The target was the histone acetyltransferase Rv0428c-like SH3 domain-containing protein from Propionibacteriales, or possibly one domain of it.

Target sequence: MQLTPAHLGERVVVRRILPGESGPSGGPAMTDVLGVLEEWGQDTIRVRRADGLLVEIALADAVSGKPIPPPPQPHRRRRPAPE

Starting nanobody, numbered sequentially along the chain: QVQLVESGGGSVQAGGSLRLSCAASGYTGSIDFMAWFRQAPGKGDERVAVINTRSGQTNYADSVKGRFTISQDNAKNTVYLQMNSLKPEDTALYYCASWLVYEDDGIKYNWGQGTQVTVSS

Co-folded model of the target and the binder:
Amino acid sequence: MQLTPAHLGERVVVRRILPGESGPSGGPAMTDVLGVLEEWGQDTIRVRRADGLLVEIALADAVSGKPIPPPPQPHRRRRPAPE
Amino acid sequence: QVQLVESGGGSVQAGGSLRLSCAASGYTGSIDFMAWFRQAPGKGDERVAVINTRSGQTNYADSVKGRFTISQDNAKNTVYLQMNSLKPEDTALYYCASWLVYEDDGIKYNWGQGTQVTVSS
Repeated sequence: MQLTPAHLGERVVVRRILPGESGPSGGPAMTDVLGVLEEWGQDTIRVRRADGLLVEIALADAVSGKPIPPPPQPHRRRRPAPE
Repeated sequence: QVQLVESGGGSVQAGGSLRLSCAASGYTGSIDFMAWFRQAPGKGDERVAVINTRSGQTNYADSVKGRFTISQDNAKNTVYLQMNSLKPEDTALYYCASWLVYEDDGIKYNWGQGTQVTVSS
């Protein structure tokens, strides 16, 4: 998994196992969670979805995860020089 | 409208300490994250520290771990950056940022103008 605590506050996607559910092929059910990495705990992470739902994911159930390209980098709007 | 004002920058010799402040105003609700960035001459921006203002969880760039500490005063919507054991490579414009997670359909950042830190050998 590419995600680390250094991605706190960044937009991420996490593919997770859904405990107690079976997928179409008989393996574990999985889903992707897209949102902002709000918390990195000892055994869990918490991701805030765009609809406001906070999803807690056990690290043991996180199959993969990565940062998504963020919104535009800090703009130079504080630059003193006009154009 | 949200405004961020940094203070506490200046010049110091290597090994010295400085404490930066970032006061946020104009918020009608709470801030989810605040962070310190720096821009050294001829280099890109680096996020040096971040804090989740609700949980207090922090993270640091490897270049500053063990030397810098971000902290907050929630009553004042203010964060601090305590910088110890400063090195010449810490010389940069330091600026703060704040953002709310998913105010509408995205993340909206607010940026301060910055405060200069200069570390001489």

All structures and binding outcomes described here were computed predictions, and none was measured.

## Step 1: Ser55, Tyr102, Asp104

The starting nanobody, the first parent, received p.Ser55Arg/p.Tyr102Gln/p.Asp104Val. In CDR2, Ser55 had grazed target Glu39. In CDR3, Tyr102 had rested against target Arg48, Arg49 and Ala50, while Asp104 had no lasting contact.

Judged against the parent, the edits conferred improved predicted binding, and the variant became the new parent. Arg55 formed a salt bridge with target Glu39, despite the like charge of target Arg46 nearby. Gln102 lay against target Gly52, and Val104 brushed target Ala50. The salt bridge was a plausible contributor, though no edit was tested alone.

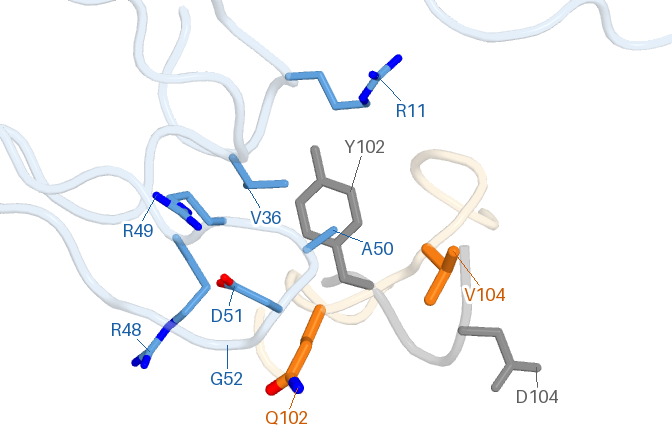
The p.Tyr102Gln/p.Asp104Val edits, with old side chains in gray, new ones in orange and target residues, including Arg48 through Gly52, in blue. Dashes in these pictures mark polar contacts in a single prediction; a bond that most other predictions lack is treated as absent in the text.

## Step 2: Asn52, Val104

Before p.Asn52Tyr/p.Val104Ala, Asn52 in CDR2 had hydrogen-bonded to the backbone of target Glu38, and Val104 had skimmed target Ala50.

The mutant was predicted to bind about as well as the parent, which was kept. Tyr52 hydrogen-bonded to target Glu38 and lay against it and Glu39, while Ala104 made no steady contact. The ring may simply have traded one interaction for another of similar worth.

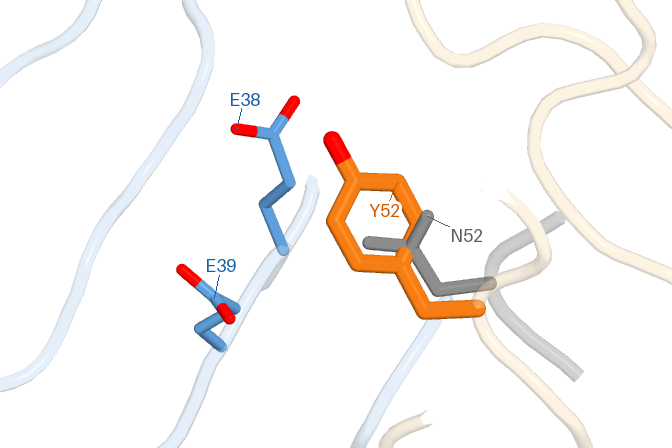
The p.Asn52Tyr edit beside target Glu38 and Glu39.

## Step 3: Val50, Trp99, Tyr109

The next edits were p.Val50Glu/p.Trp99Lys/p.Tyr109His. Val50 in CDR2 had sat against target Leu8. In CDR3, Trp99 had covered target Gly9 and hydrogen-bonded to its backbone, and Tyr109 had grazed target Pro70.

For this variant, binding was expected to be far weaker than the parent's. No reliable pose emerged. Placing two charges against the uncharged Leu8 and Gly9 of the target was probably costly, since charged groups resist losing their water.

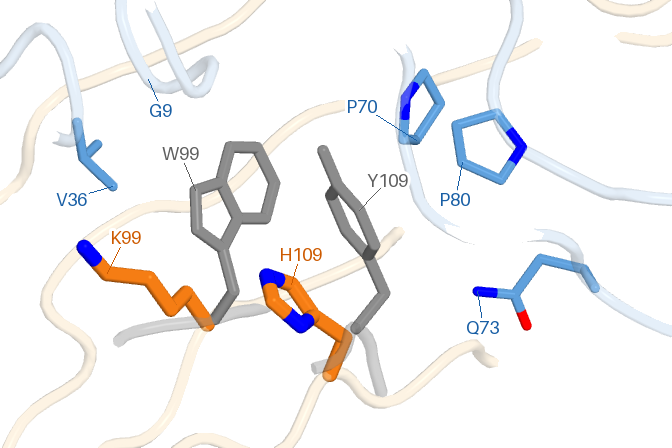
The p.Trp99Lys/p.Tyr109His edits laid onto the parent's pose, near target Gly9, Val36 and Pro70.

## Step 4: Val101, Ile107

Two hydrophobic CDR3 residues changed in p.Val101Pro/p.Ile107Asp. Val101 had leaned on target Val36 and Arg48, and Ile107 on target Glu10, Arg11 and Val36.

Per the model, binding moved downward relative to the parent. Pro101 kept both partners, but Asp107 held none. The pose shifted, giving binder Arg47 a salt bridge with target Glu10 and bringing binder Tyr95 and Gln102 against target Pro74 and Arg48, respectively. These gains apparently did not offset the lost isoleucine packing or any strain from proline.

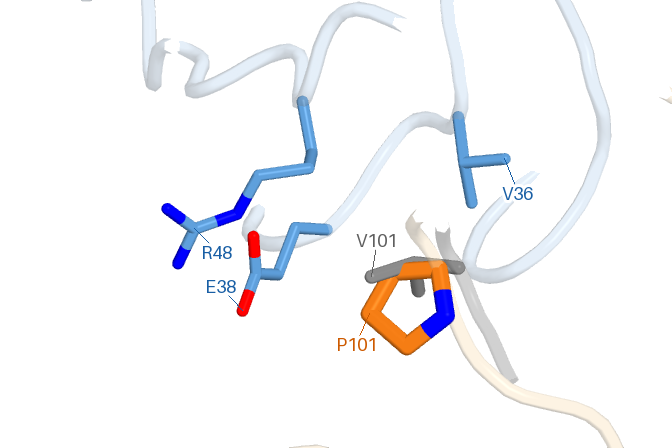
The p.Val101Pro edit among target Val36, Glu38 and Arg48.

## Step 5: Val104, Gly106

The pair p.Val104Leu/p.Gly106Trp enlarged two CDR3 residues at the rim. Val104 had only just reached target Ala50, and Gly106 target Arg11.

Compared with the parent, the edits conferred diminished binding in the prediction. Leu104 and Trp106 made the same faint contacts as their predecessors, so the contacts did not explain the decline.

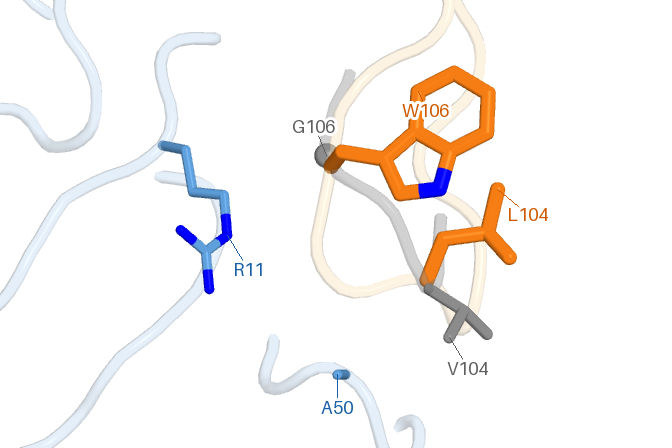
The p.Val104Leu/p.Gly106Trp edits with target Arg11 and Ala50.

## Step 6: Glu103, Val104

The edits p.Glu103Met/p.Val104Asp moved a negative charge one place along CDR3. Both old residues had lightly touched target Ala50.

The mutant was expected to bind less avidly than the parent. Met103 settled against target Asp51 and Gly52, but Asp104 found no steady partner, and binder Ile107 lost its contact with target Glu10. Those losses may have outweighed the methionine's added packing.

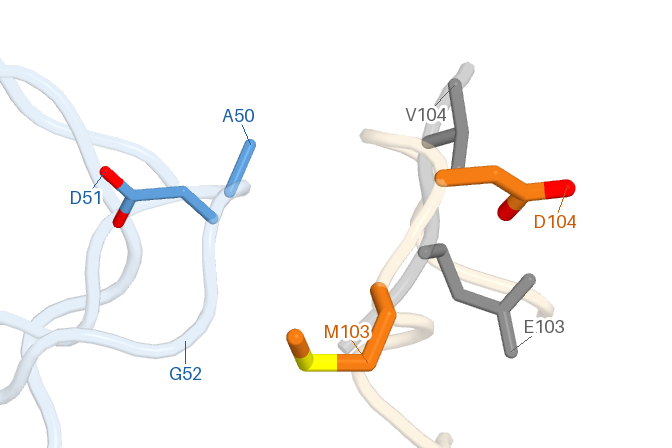
The p.Glu103Met/p.Val104Asp edits near target Ala50, Asp51 and Gly52, with the parent laid onto the new pose.

## Step 7: Gln102, Tyr109

In p.Gln102Glu/p.Tyr109Asn, the outgoing glutamine had lain against target Gly52, and the tyrosine had brushed target Pro70.

Expected binding for this variant was far weaker than the parent's, and it could not be placed with confidence. Glu102 might have been repelled by target Asp51, or Tyr109 might have supported the binder's own loop.

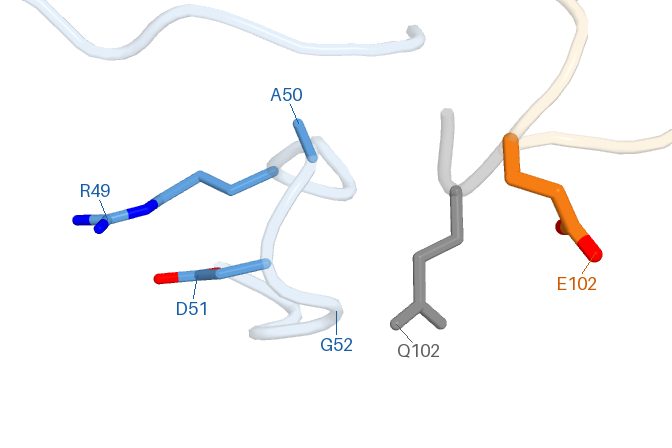
The p.Gln102Glu edit beside target Arg49 through Gly52.

## Step 8: Phe33, Gln57

This step made p.Phe33Ser/p.Gln57Leu. Phe33 in CDR1 had nestled against target Leu8, Gly9 and Glu38. Gln57 in CDR2 had contacted target Leu8 and Trp40, with a hydrogen bond to the latter's backbone.

Modelled binding moved sharply downward from the parent's, with no dependable pose. Serine lacks the ring's surface and a leucine side chain cannot hydrogen-bond, so either loss could have loosened the hold around target Leu8.

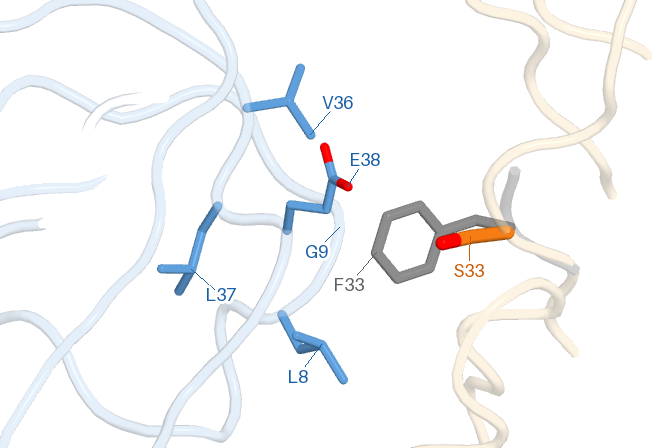
The p.Phe33Ser edit laid onto the parent's pose, near target Leu8, Gly9 and Glu38.

## Step 9: Phe33, Glu103, Tyr109

The set p.Phe33Asn/p.Glu103Thr/p.Tyr109Arg again replaced the ring facing target Leu8, Gly9 and Glu38. Binder Glu103 and Tyr109 had made glancing contacts with target Ala50 and Pro70, respectively.

Judged against the parent, these edits conferred greatly diminished predicted binding. The placement was too uncertain to read contacts. A small polar residue probably could not replace Phe33, although the other edits may have contributed.

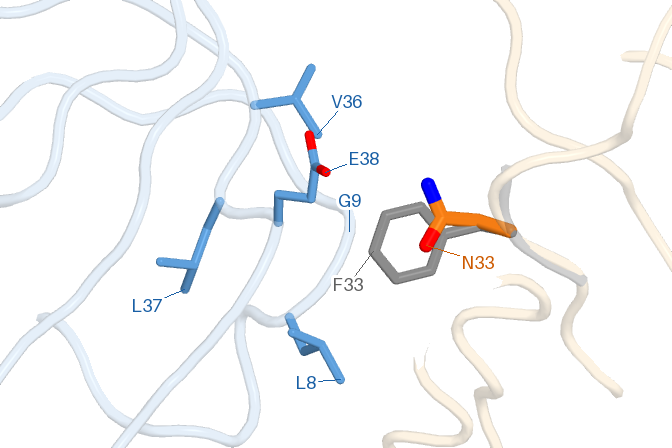
The p.Phe33Asn edit superposed on the parent's pose, with target Leu8, Gly9 and Glu38.

## Step 10: Phe33, Ile107

Both positions stayed hydrophobic in p.Phe33Ile/p.Ile107Leu. Phe33 had met target Leu8, Gly9 and Glu38, and Ile107 had met target Glu10, Arg11 and Val36.

The mutant was predicted to bind far less avidly than the parent and had no convincing pose. This suggested that shape mattered, beyond hydrophobicity, at one or both positions.

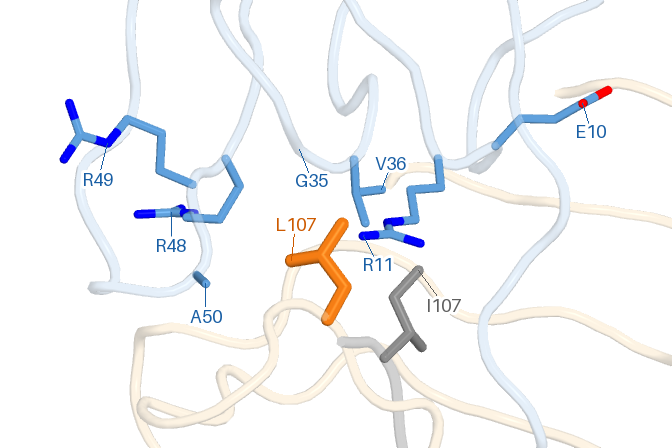
The p.Ile107Leu edit near target Glu10, Arg11 and Val36.

## Step 11: Val101, Tyr109

Next came p.Val101Ile/p.Tyr109Leu. Val101 had pressed against target Val36 and Arg48, whereas Tyr109 had scarcely reached target Pro70.

For this variant, binding was expected to be much weaker than the parent's. The binder's placement was unresolved. Isoleucine may have crowded its site, but every variant lacking Tyr109 had fared very poorly, so that loss was also suspect.

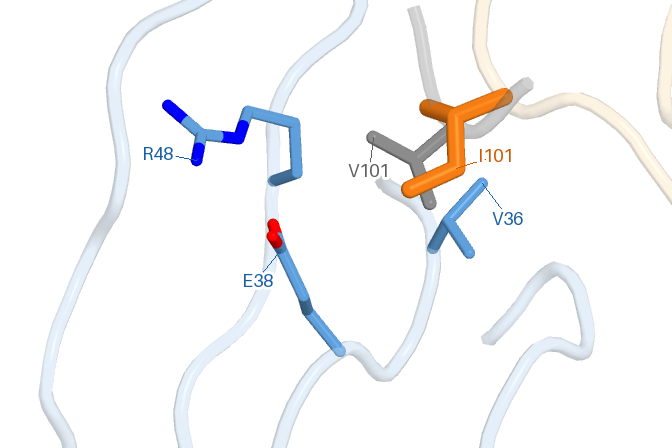
The p.Val101Ile edit with target Val36, Glu38 and Arg48.

## Step 12: Arg55, Gly106, Ile107

Before p.Arg55Leu/p.Gly106Thr/p.Ile107Val, Arg55 had paired with target Glu39, Gly106 had skimmed target Arg11, and Ile107 had spanned target Glu10, Arg11 and Val36.

Per the model, binding fell relative to the parent. Leu55 still touched target Glu39 but without a salt bridge, Thr106 had no steady contact, and Val107 only grazed target Pro71. In the shifted pose, binder Asp105 formed a salt bridge with target Arg11, and binder Arg54 formed one with target Glu38 while nearing the positive target Arg48. The new pairs seemingly could not replace the old bridge and packing.

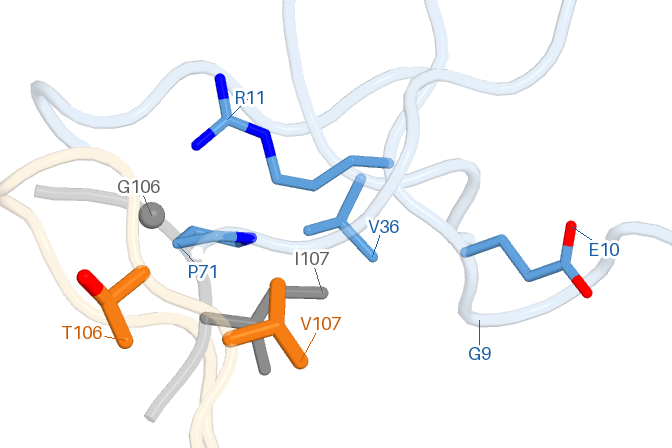
The p.Gly106Thr/p.Ile107Val edits near target Glu10, Arg11, Val36 and Pro71.

## Step 13: Trp99, Gln102

The edits p.Trp99Tyr/p.Gln102Phe both fell in CDR3. Trp99 had lain on target Gly9 and hydrogen-bonded to its backbone, and Gln102 had contacted target Gly52.

Against the parent, the pair conferred much poorer computed binding, with no trustworthy pose. Tyrosine may not have reproduced the indole's breadth and hydrogen-bond geometry, though the effect of Phe102 could not be separated.

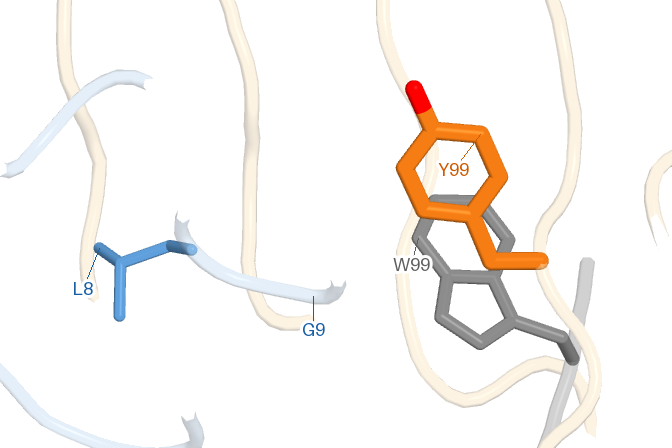
The p.Trp99Tyr edit beside target Leu8 and Gly9.

## Step 14: Thr58, Val101

This step made p.Thr58Asn/p.Val101Ser. Thr58 in CDR2 had brushed target Leu8, and Val101 had rested on target Val36 and Arg48.

The mutant was predicted to bind far more avidly than the parent and became the new parent. Ser101 kept both of the valine's partners and added a hydrogen bond to target Glu38. Binder Gln102 now lay against target Ala50 and hydrogen-bonded to its backbone, while Asn58 still only brushed target Leu8. A small hydroxyl group plausibly suited this partly charged site, although Asn58 may have helped indirectly.

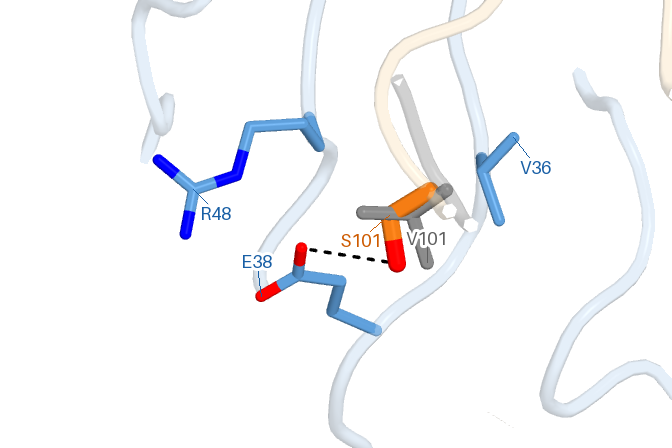
The p.Val101Ser edit among target Val36, Glu38 and Arg48.

## Step 15: Phe33, Val104

The new parent received p.Phe33Tyr/p.Val104Pro. Phe33 had remained against target Leu8, Gly9 and Glu38, and Val104 had lightly touched target Arg11 and Ala50.

Binding for this variant was expected to be far weaker than the parent's, and no clear pose emerged. The added hydroxyl might have lacked room, or proline might have distorted CDR3.

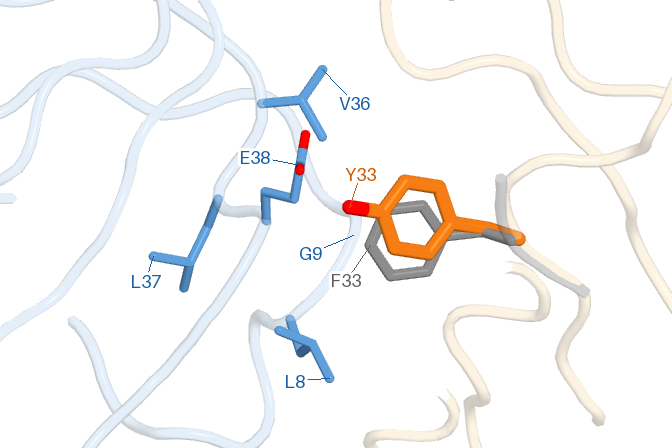
The p.Phe33Tyr edit near target Leu8, Gly9 and Glu38.

## Step 16: Asn58, Gln102

Two starting residues returned in p.Asn58Thr/p.Gln102Tyr. Asn58 had grazed target Leu8, and Gln102 had contacted target Ala50 and Gly52, hydrogen-bonding to the Ala50 backbone.

Modelled binding moved downward from the parent's. Thr58 kept the faint contact, and Tyr102 lay against target Arg48, Ala50 and Gly52 without the hydrogen bond. That bond may have been worth more than aromatic packing, though position 58 could also have mattered.

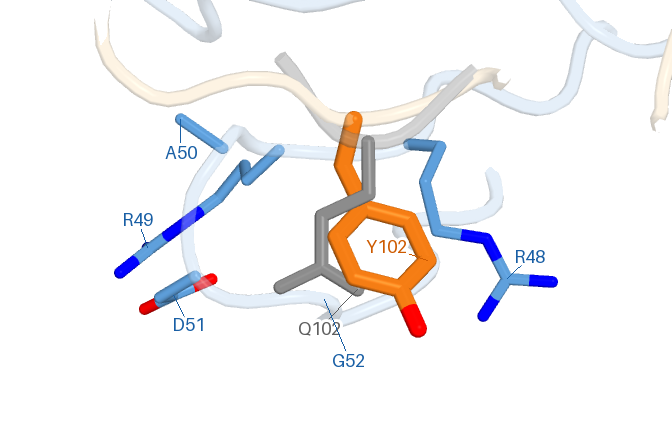
The p.Gln102Tyr edit beside target Arg48 through Gly52.

## Step 17: Asn59, Trp99, Val104

Before p.Asn59Leu/p.Trp99Met/p.Val104Leu, binder Asn59 in CDR2 and Trp99 in CDR3 had hydrogen-bonded to the target backbone at Pro5 and Gly9, respectively. Trp99 had also covered that glycine, and Val104 had skimmed target Arg11 and Ala50.

Judged against the parent, the edits conferred greatly reduced predicted binding and left the pose uncertain. Neither Leu59 nor Met99 had a side-chain donor, so both hydrogen bonds were probably lost.

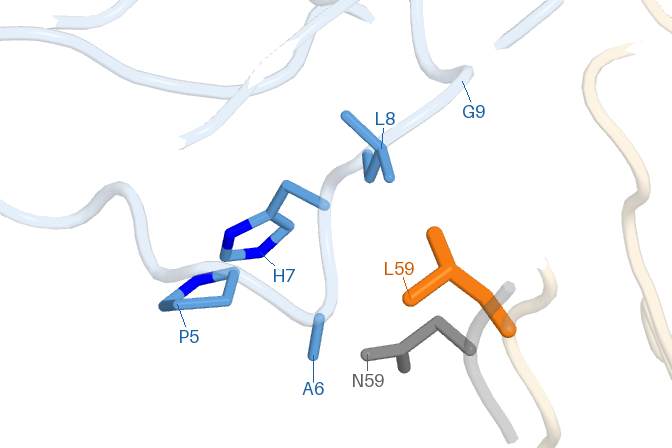
The p.Asn59Leu edit alongside target Pro5 through Gly9.

## Step 18: Gln57, Ser101

In p.Gln57Leu/p.Ser101Asp, the old glutamine had contacted target Leu8, Glu39 and Trp40 and hydrogen-bonded to the Trp40 backbone. Ser101 had sat against target Val36 and Arg48 while hydrogen-bonding to target Glu38.

The mutant was expected to bind much less avidly than the parent and could not be positioned reliably. Asp101 was likely repelled by target Glu38, and Leu57, as in step 8, presumably gave up the backbone bond.

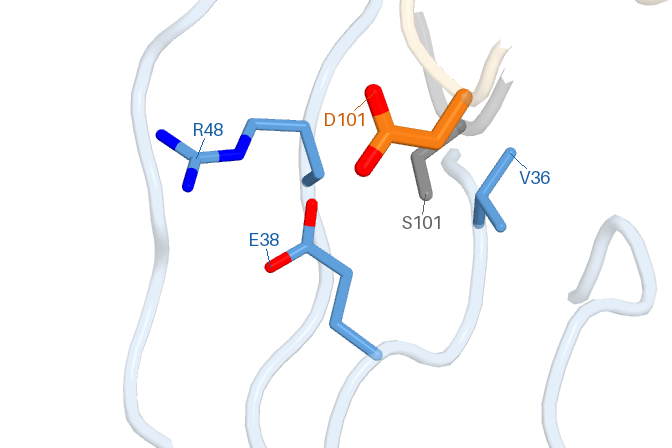
The p.Ser101Asp edit with target Val36, Glu38 and Arg48.

## Step 19: Arg55, Ser101, Gln102

The set p.Arg55Ser/p.Ser101Gly/p.Gln102Asp shortened three side chains. Arg55 had formed the salt bridge with target Glu39, while Ser101 and Gln102 had hydrogen-bonded to target Glu38 and Ala50, respectively.

For this variant, expected binding was far weaker than the parent's. Ser55 made no lasting contact, and Gly101 only grazed target Val36. Asp102 formed a salt bridge with target Arg11 and touched target Gly35, Val36 and Ala50. Binder Phe33 and Ile107 gained contacts with target Val36 and Arg11, respectively, but binder Arg54 approached the like-charged target Arg48. The lost polar interactions probably outweighed the gains.

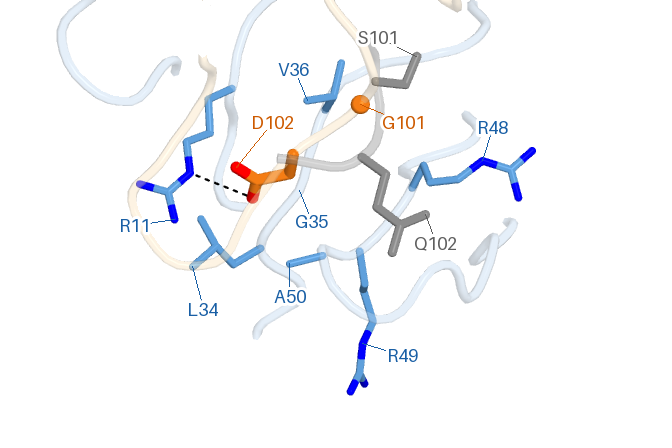
The p.Ser101Gly/p.Gln102Asp edits near target Arg11, Val36, Arg48 and Ala50.

## The resulting design

The best design came from step 14. It carried p.Ser55Arg/p.Thr58Asn/p.Val101Ser/p.Tyr102Gln/p.Asp104Val and was predicted to bind far better than the starting nanobody, with moderate confidence in its interface.

Final sequence: QVQLVESGGGSVQAGGSLRLSCAASGYTGSIDFMAWFRQAPGKGDERVAVINTRRGQNNYADSVKGRFTISQDNAKNTVYLQMNSLKPEDTALYYCASWLSQEVDGIKYNWGQGTQVTVSS

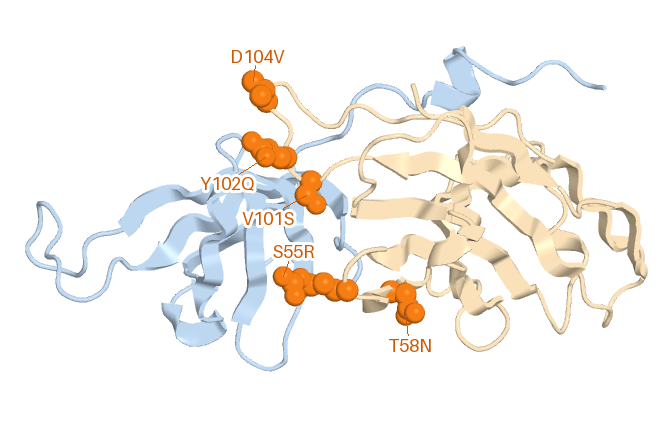
The whole final complex, with the target in pale blue, the binder in pale orange and side chains that differ from the start as orange spheres.

The predictions favored a binder that fitted closely around target Leu8 and Gly9 with hydrophobic Phe33, Val50 and Trp99, and covered target Val36 with Ile107. Binder Arg47, Asn52, Gln57, Asn59 and Trp99 hydrogen-bonded to the target backbone, though tyrosine appeared tolerable at position 52. The framework also took part, untested by edits: Arg47 paired with target Glu10, and binder Gln39, Asp45, Tyr95 and Trp111 met the target's helical Pro74 to Arg76.

Around that core, the predictions favored a positive side chain at binder position 55 for target Glu39, a small neutral hydrogen-bond donor at 101 for target Glu38, and an amide at 102 for the backbone of target Ala50. Because edits always came in groups, these assignments remained inferences. The predictions disfavored variants that replaced binder Phe33, Trp99 or Ile107, even conservatively, or removed Tyr109. They also went against leucine in place of the amides at binder positions 57 and 59, added bulk at 104 and 106, and acidic side chains at 50, 101, 102, 104 or 107.